# Fitting a nanobody to a DUF1653 protein

The surface this nanobody covers is a patch of strands and loops on a DUF1653 domain-containing protein from Succinivibrio. Many of its side chains are acidic, with hydrophobic ones among them.

Target: MNRELPKEWEVWKHFKGVDYTIICIGHHSETGEKMVVYAKTKYIQLGDDDIDISWEGEPCIKPLKMFMSEVDHVKYPDVKQKYRFEKFEMVEE

Starting nanobody: QVQLVESGGGLVQPGRSLRLSCAASGYGSGFGYMAWYRQAPGKQRELVASITALGKINYADSVKGRFTISRDNGKNTVYLQMNSLKPEDTAVYYCNVGAKSYWGQGTQVTVSS

Residues are numbered sequentially along each chain, not by an antibody scheme. Every structure and binding verdict here comes from computation, not measurement.

Initially, the binder's CDR1 glycines G28, G30 and G32 form backbone-to-backbone hydrogen bonds with target G57, W55 and I53, respectively. CDR2 meets target W9, D50 and D52. Each mutant is made from the incumbent, the best design so far.

## 1. G30->W and L54->S

Would the nanobody bind better or worse after G30->W and L54->S?

Result: Worse, by prediction. Binder G30 bonds to target W55, while binder L54 contacts target D52 and M90. The mutant has no reliable pose, so added bulk in CDR1 and lost packing in CDR2 both remain possible causes. The starting design stays.

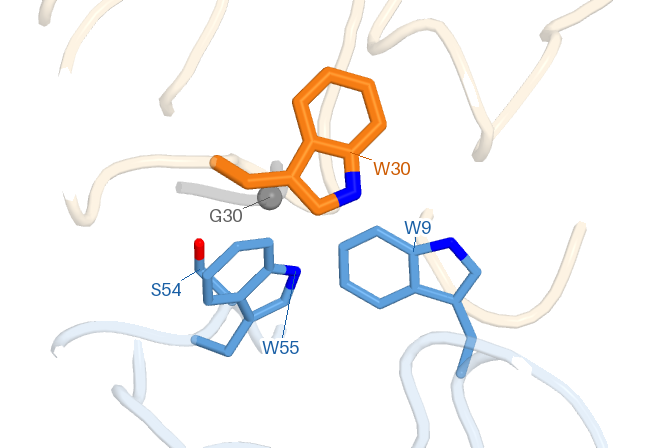
G30->W near target W9, S54 and W55, with the old side chain gray, the new one orange and target residues blue. Dashes in these pictures mark polar contacts in a single prediction; the text counts only contacts that most of the models share.

## 2. G28->P

Is binding diminished in the G28->P mutant?

Result: No, predicted binding is enhanced, and this becomes the incumbent. Proline keeps the backbone bond to target G57 and also packs against it. Binder Y27, S29 and F31 gain contacts with target G57, E56 and S54, although binder N73 leaves target W9. Proline's restricted backbone may steady the loop.

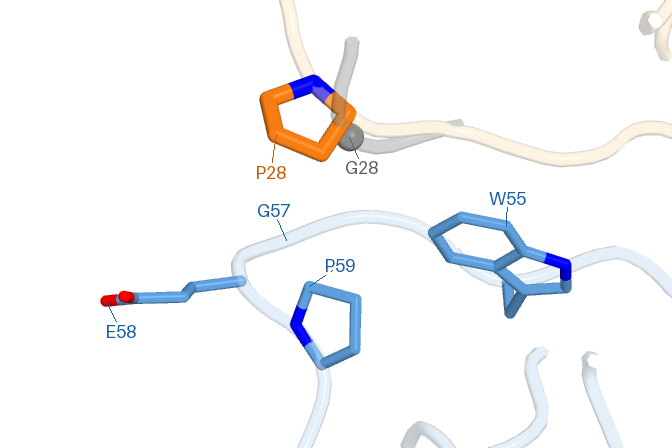
G28->P near target W55, G57, E58 and P59.

## 3. A53->R

How does A53->R change affinity for the target?

Result: It is predicted to lower it sharply, so alanine stays. Binder A53 nestles against target W9 and I53, with its backbone bonded to target D52. The much longer arginine may not fit in this setting, but there is no dependable pose to check.

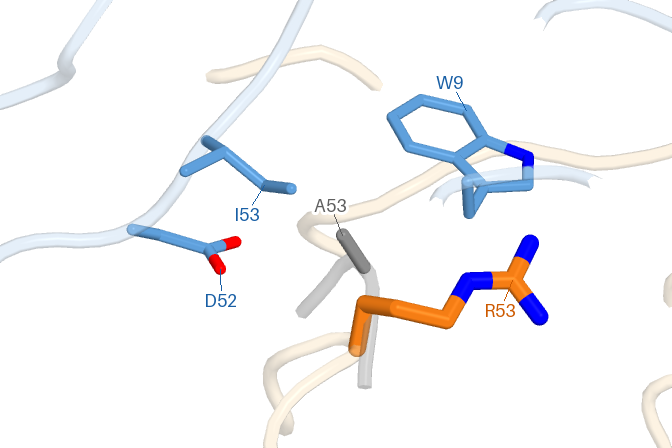
A53->R near target W9, D52 and I53.

## 4. G30->A, F31->W and K56->W

Do G30->A, F31->W and K56->W affect binding?

Result: They seem to: modelled binding weakens greatly, and the mutant is dropped. Tryptophan cannot keep binder K56's salt bridge to target D50, and the other substitutions enlarge residues beside target S54 and W55. With the pose uncertain, any of the three could be responsible.

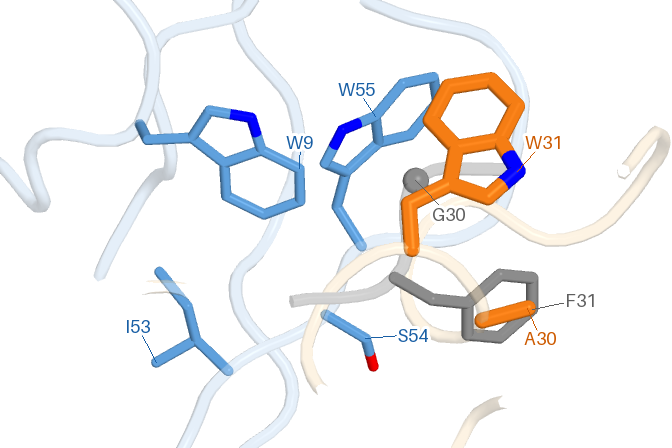
F31->W and G30->A laid onto the earlier pose, near target W9, I53, S54 and W55.

## 5. Y27->F, T52->E and Y102->G

What would you anticipate from Y27->F, T52->E and Y102->G?

Result: A predicted decline, so the incumbent stands. Binder Y27 rests on target E56 and G57, binder Y102 grazes E56, and binder T52 touches target D52. No firm pose emerges, but a glutamate beside that aspartate could be repelled.

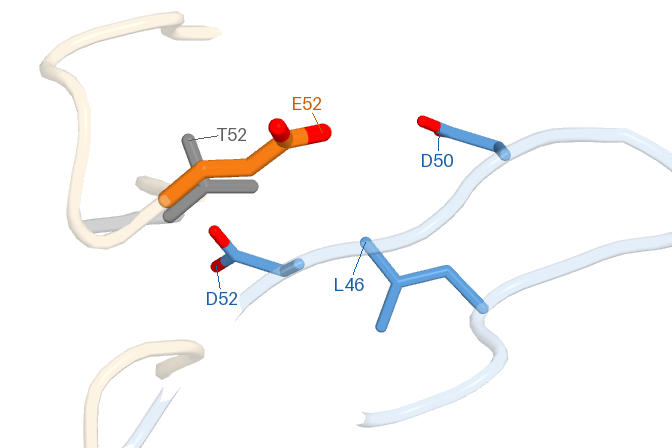
T52->E near target L46, D50 and D52.

## 6. T52->K and A99->W

Would binding be better or worse after T52->K and A99->W?

Result: Far better in the model, making a new incumbent. Binder K52 packs against target L46 and D52 and forms salt bridges with target D50 and E92. In CDR3, W99 lies against target I44 and L46, which alanine only brushes. Binder N73 also gains contacts with target E8 and W9. Both charge pairing and hydrophobic packing plausibly help, though neither substitution is tested alone.

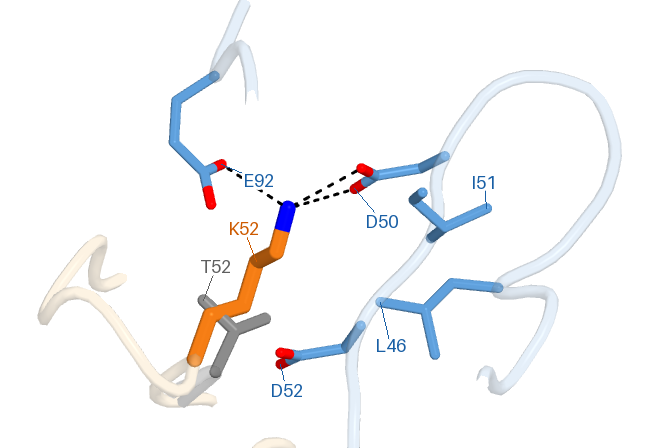
T52->K near target L46, D50, D52 and E92.

## 7. P28->G and G30->R

Is binding diminished with P28->G and G30->R?

Result: Yes, predicted binding is severely diminished, and neither is kept. Both binder positions bond to the target backbone, at G57 and W55. The mutant cannot be placed reliably; it undoes the helpful proline and may also crowd the paired backbones.

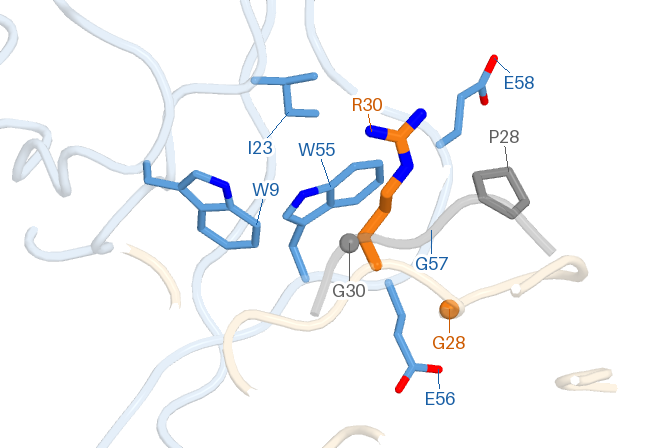
G30->R and P28->G laid onto the earlier pose, near target W9, W55, E56 and G57.

## 8. Y27->F and G32->L

How do Y27->F and G32->L change affinity?

Result: They lower computed affinity steeply, so the incumbent remains. Binder Y27, beside target E56 and G57, loses only a hydroxyl, whereas binder G32 gains a branched side chain where it bonds to target I53. Crowding there is a reasonable guess, with no trustworthy pose to confirm it.

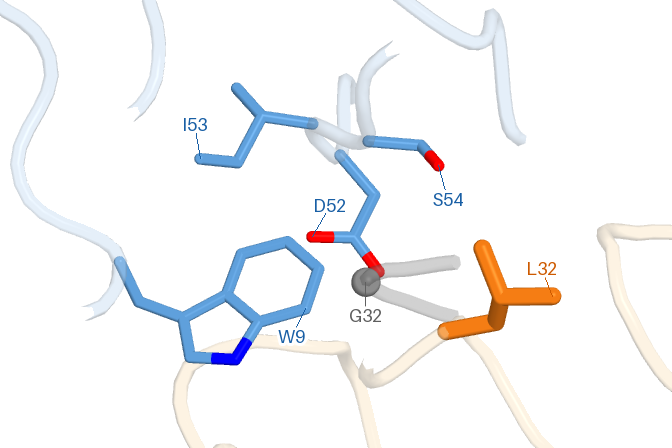
G32->L near target W9, D52, I53 and S54.

## 9. P28->Y

Does P28->Y affect how the nanobody binds?

Result: Apparently so: predicted binding weakens, and proline stays. Tyrosine keeps the contacts with target G57 and adds target E58 and P59, but binder Y27 and S29 lose their packing on the target. New contacts at one position seem not to repay the losses next door.

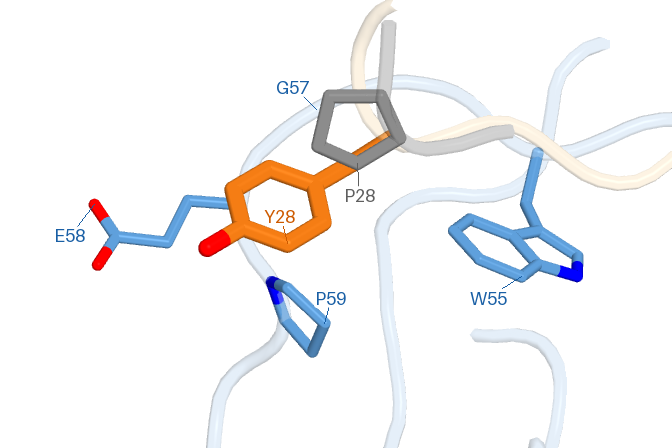
P28->Y near target W55, G57, E58 and P59.

## 10. A53->R

If you try A53->R on the present incumbent, what do you anticipate?

Result: Essentially no predicted change, and it is not adopted. Arginine keeps alanine's contacts with target W9, D52 and I53. Binder L54 shifts from target E92 to D52, and binder K52 loses its bridge to E92. The contrast with mutant 3 suggests that K52, W99 or both make arginine tolerable.

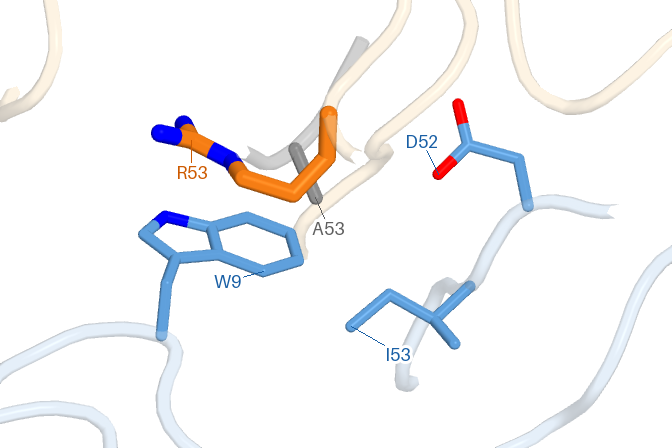
A53->R beside target W9, D52 and I53.

## 11. A53->D and G98->M

Is binding better or worse after A53->D and G98->M?

Result: Far worse, as computed, and both are discarded. Aspartate brings negative charge beside target D52, while methionine adds bulk where binder G98 just reaches target I44. Either could explain why no convincing pose appears.

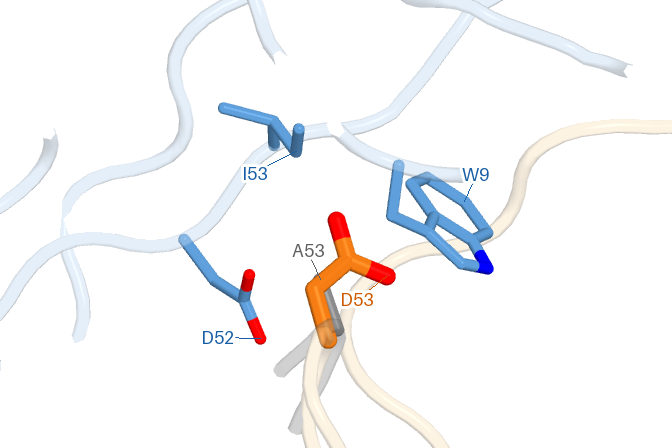
A53->D laid onto the earlier pose, near target W9, D52 and I53.

## 12. G30->A and G98->A

Do G30->A and G98->A diminish binding?

Result: Yes, greatly, by prediction, so the glycines stay. Adding just a methyl group at each site, beside target W55 and I44, leaves the pose unresolved. At least one site probably needs glycine's small size or backbone freedom.

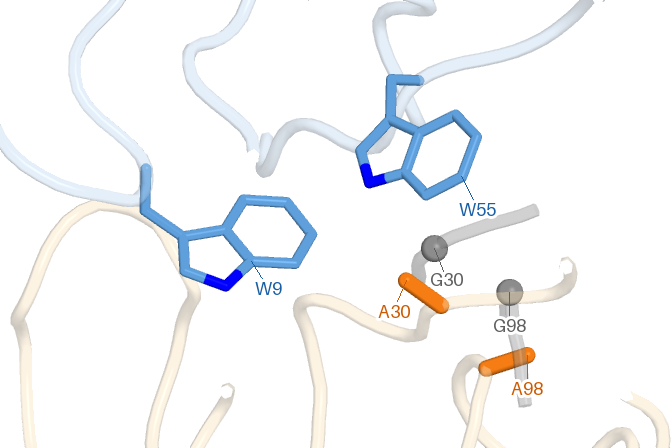
The G30->A and G98->A mutant, with target W9 and W55.

## 13. G30->E and K52->I

What do G30->E and K52->I do to affinity?

Result: They are expected to lower it, and the incumbent holds. Binder E30 makes no stable contact, giving up the bond to target W55. The pose shifts, and binder P28 loses its bond to target G57. Binder I52 still packs against target L46 and D52 but cannot form lysine's salt bridges. Either loss could matter.

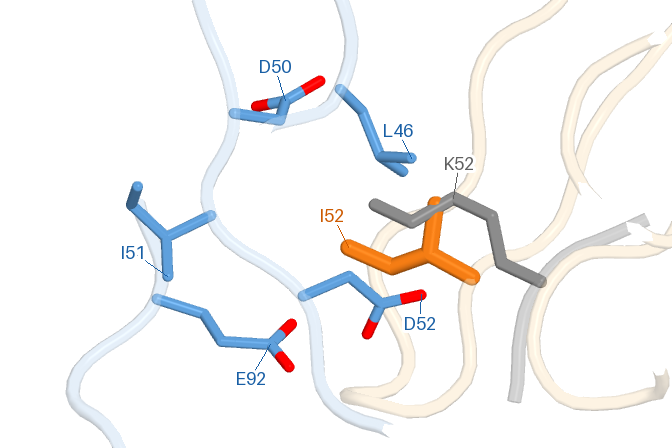
K52->I near target L46, D50, D52 and E92.

## 14. A53->R, L54->Y and S101->E

Do A53->R, L54->Y and S101->E affect binding?

Result: They seem to: predicted binding improves, and all three carry forward. Binder R53 now forms a salt bridge with target D52. Binder Y54 packs against target W9 where leucine touches target E92, and both new CDR2 residues hydrogen-bond to W9's backbone. Binder E101, unlike serine, engages the target, pairing with K42 despite the like charge of nearby E56.

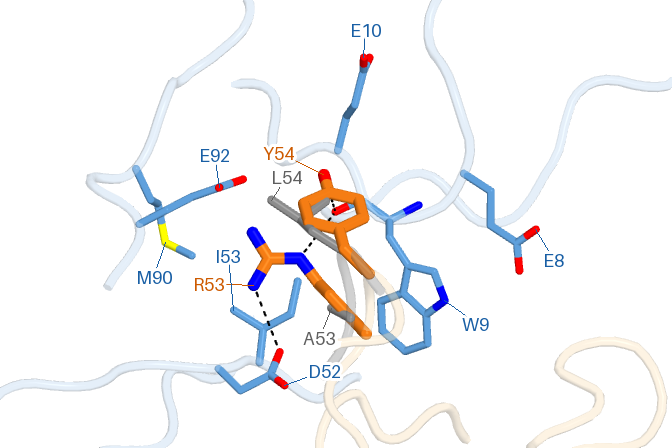
A53->R and L54->Y near target W9, D52, I53 and E92.

## 15. R53->A

What outcome would you anticipate from R53->A alone?

Result: A decline in modelled binding, so arginine stays. Alanine still touches target W9 and I53, but the salt bridge to target D52 disappears, as do the bonds from binder positions 53 and 54 to W9's backbone. This reversal isolates a contribution from arginine among its present neighbours.

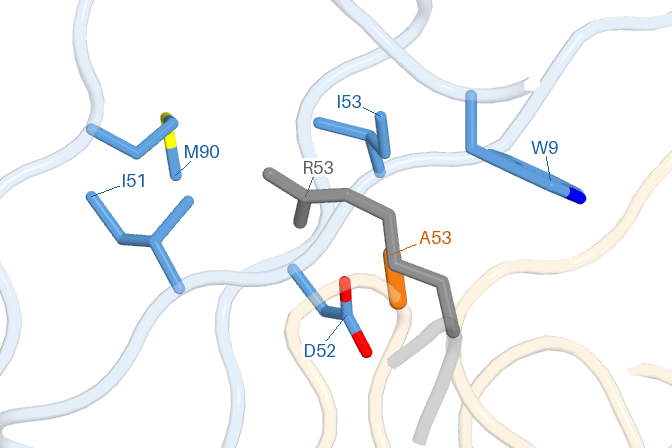
R53->A near target W9, D52, I53 and M90.

## 16. P28->D and R53->L

Would the nanobody bind better or worse with P28->D and R53->L?

Result: Worse, the prediction suggests, and neither is adopted. Binder D28 keeps the contacts with target G57, but binder Y27 loses its packing. Binder L53 preserves hydrophobic contact without arginine's salt bridge, and binder Y54 trades packing on target W9 for I53 and M90. Both loops may suffer.

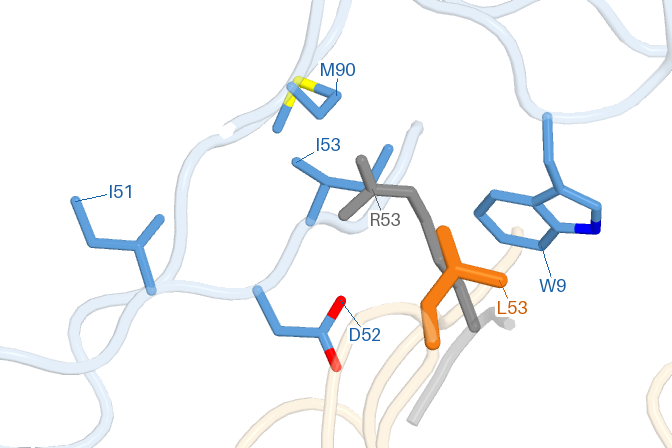
R53->L near target W9, D52, I53 and M90.

## What this target wants

The best design is mutant 14, predicted to bind far better than the start, with a confidently modelled interface. It carries G28->P, T52->K, A53->R, L54->Y, A99->W and S101->E.

Final nanobody: QVQLVESGGGLVQPGRSLRLSCAASGYPSGFGYMAWYRQAPGKQRELVASIKRYGKINYADSVKGRFTISRDNGKNTVYLQMNSLKPEDTAVYYCNVGWKEYWGQGTQVTVSS

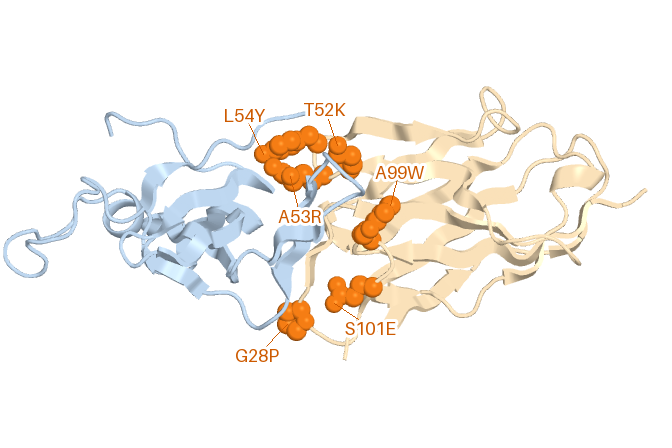
The final complex, with the target pale blue, the binder pale orange and side chains that differ from the start as orange spheres.

The predictions favor a CDR1 that pairs its backbone with target I53, W55 and G57, using proline at 28 and glycines at 30 and 32. In CDR2 they favor positive side chains at 52 and 53 facing target D50 and D52, with an aromatic residue at 54 against target W9. Arginine's value at 53 depends on its neighbours. In CDR3, the favored design sets tryptophan at 99 on target I44 and L46 and glutamate at 101 beside target K42, though neither is tested alone.

The predictions argue against acidic residues at binder positions 52 and 53 and against enlarging binder G30, G32 or G98. These warnings all come from combined substitutions, and the most consistent is at G30, where every mutant that replaces glycine fares worse.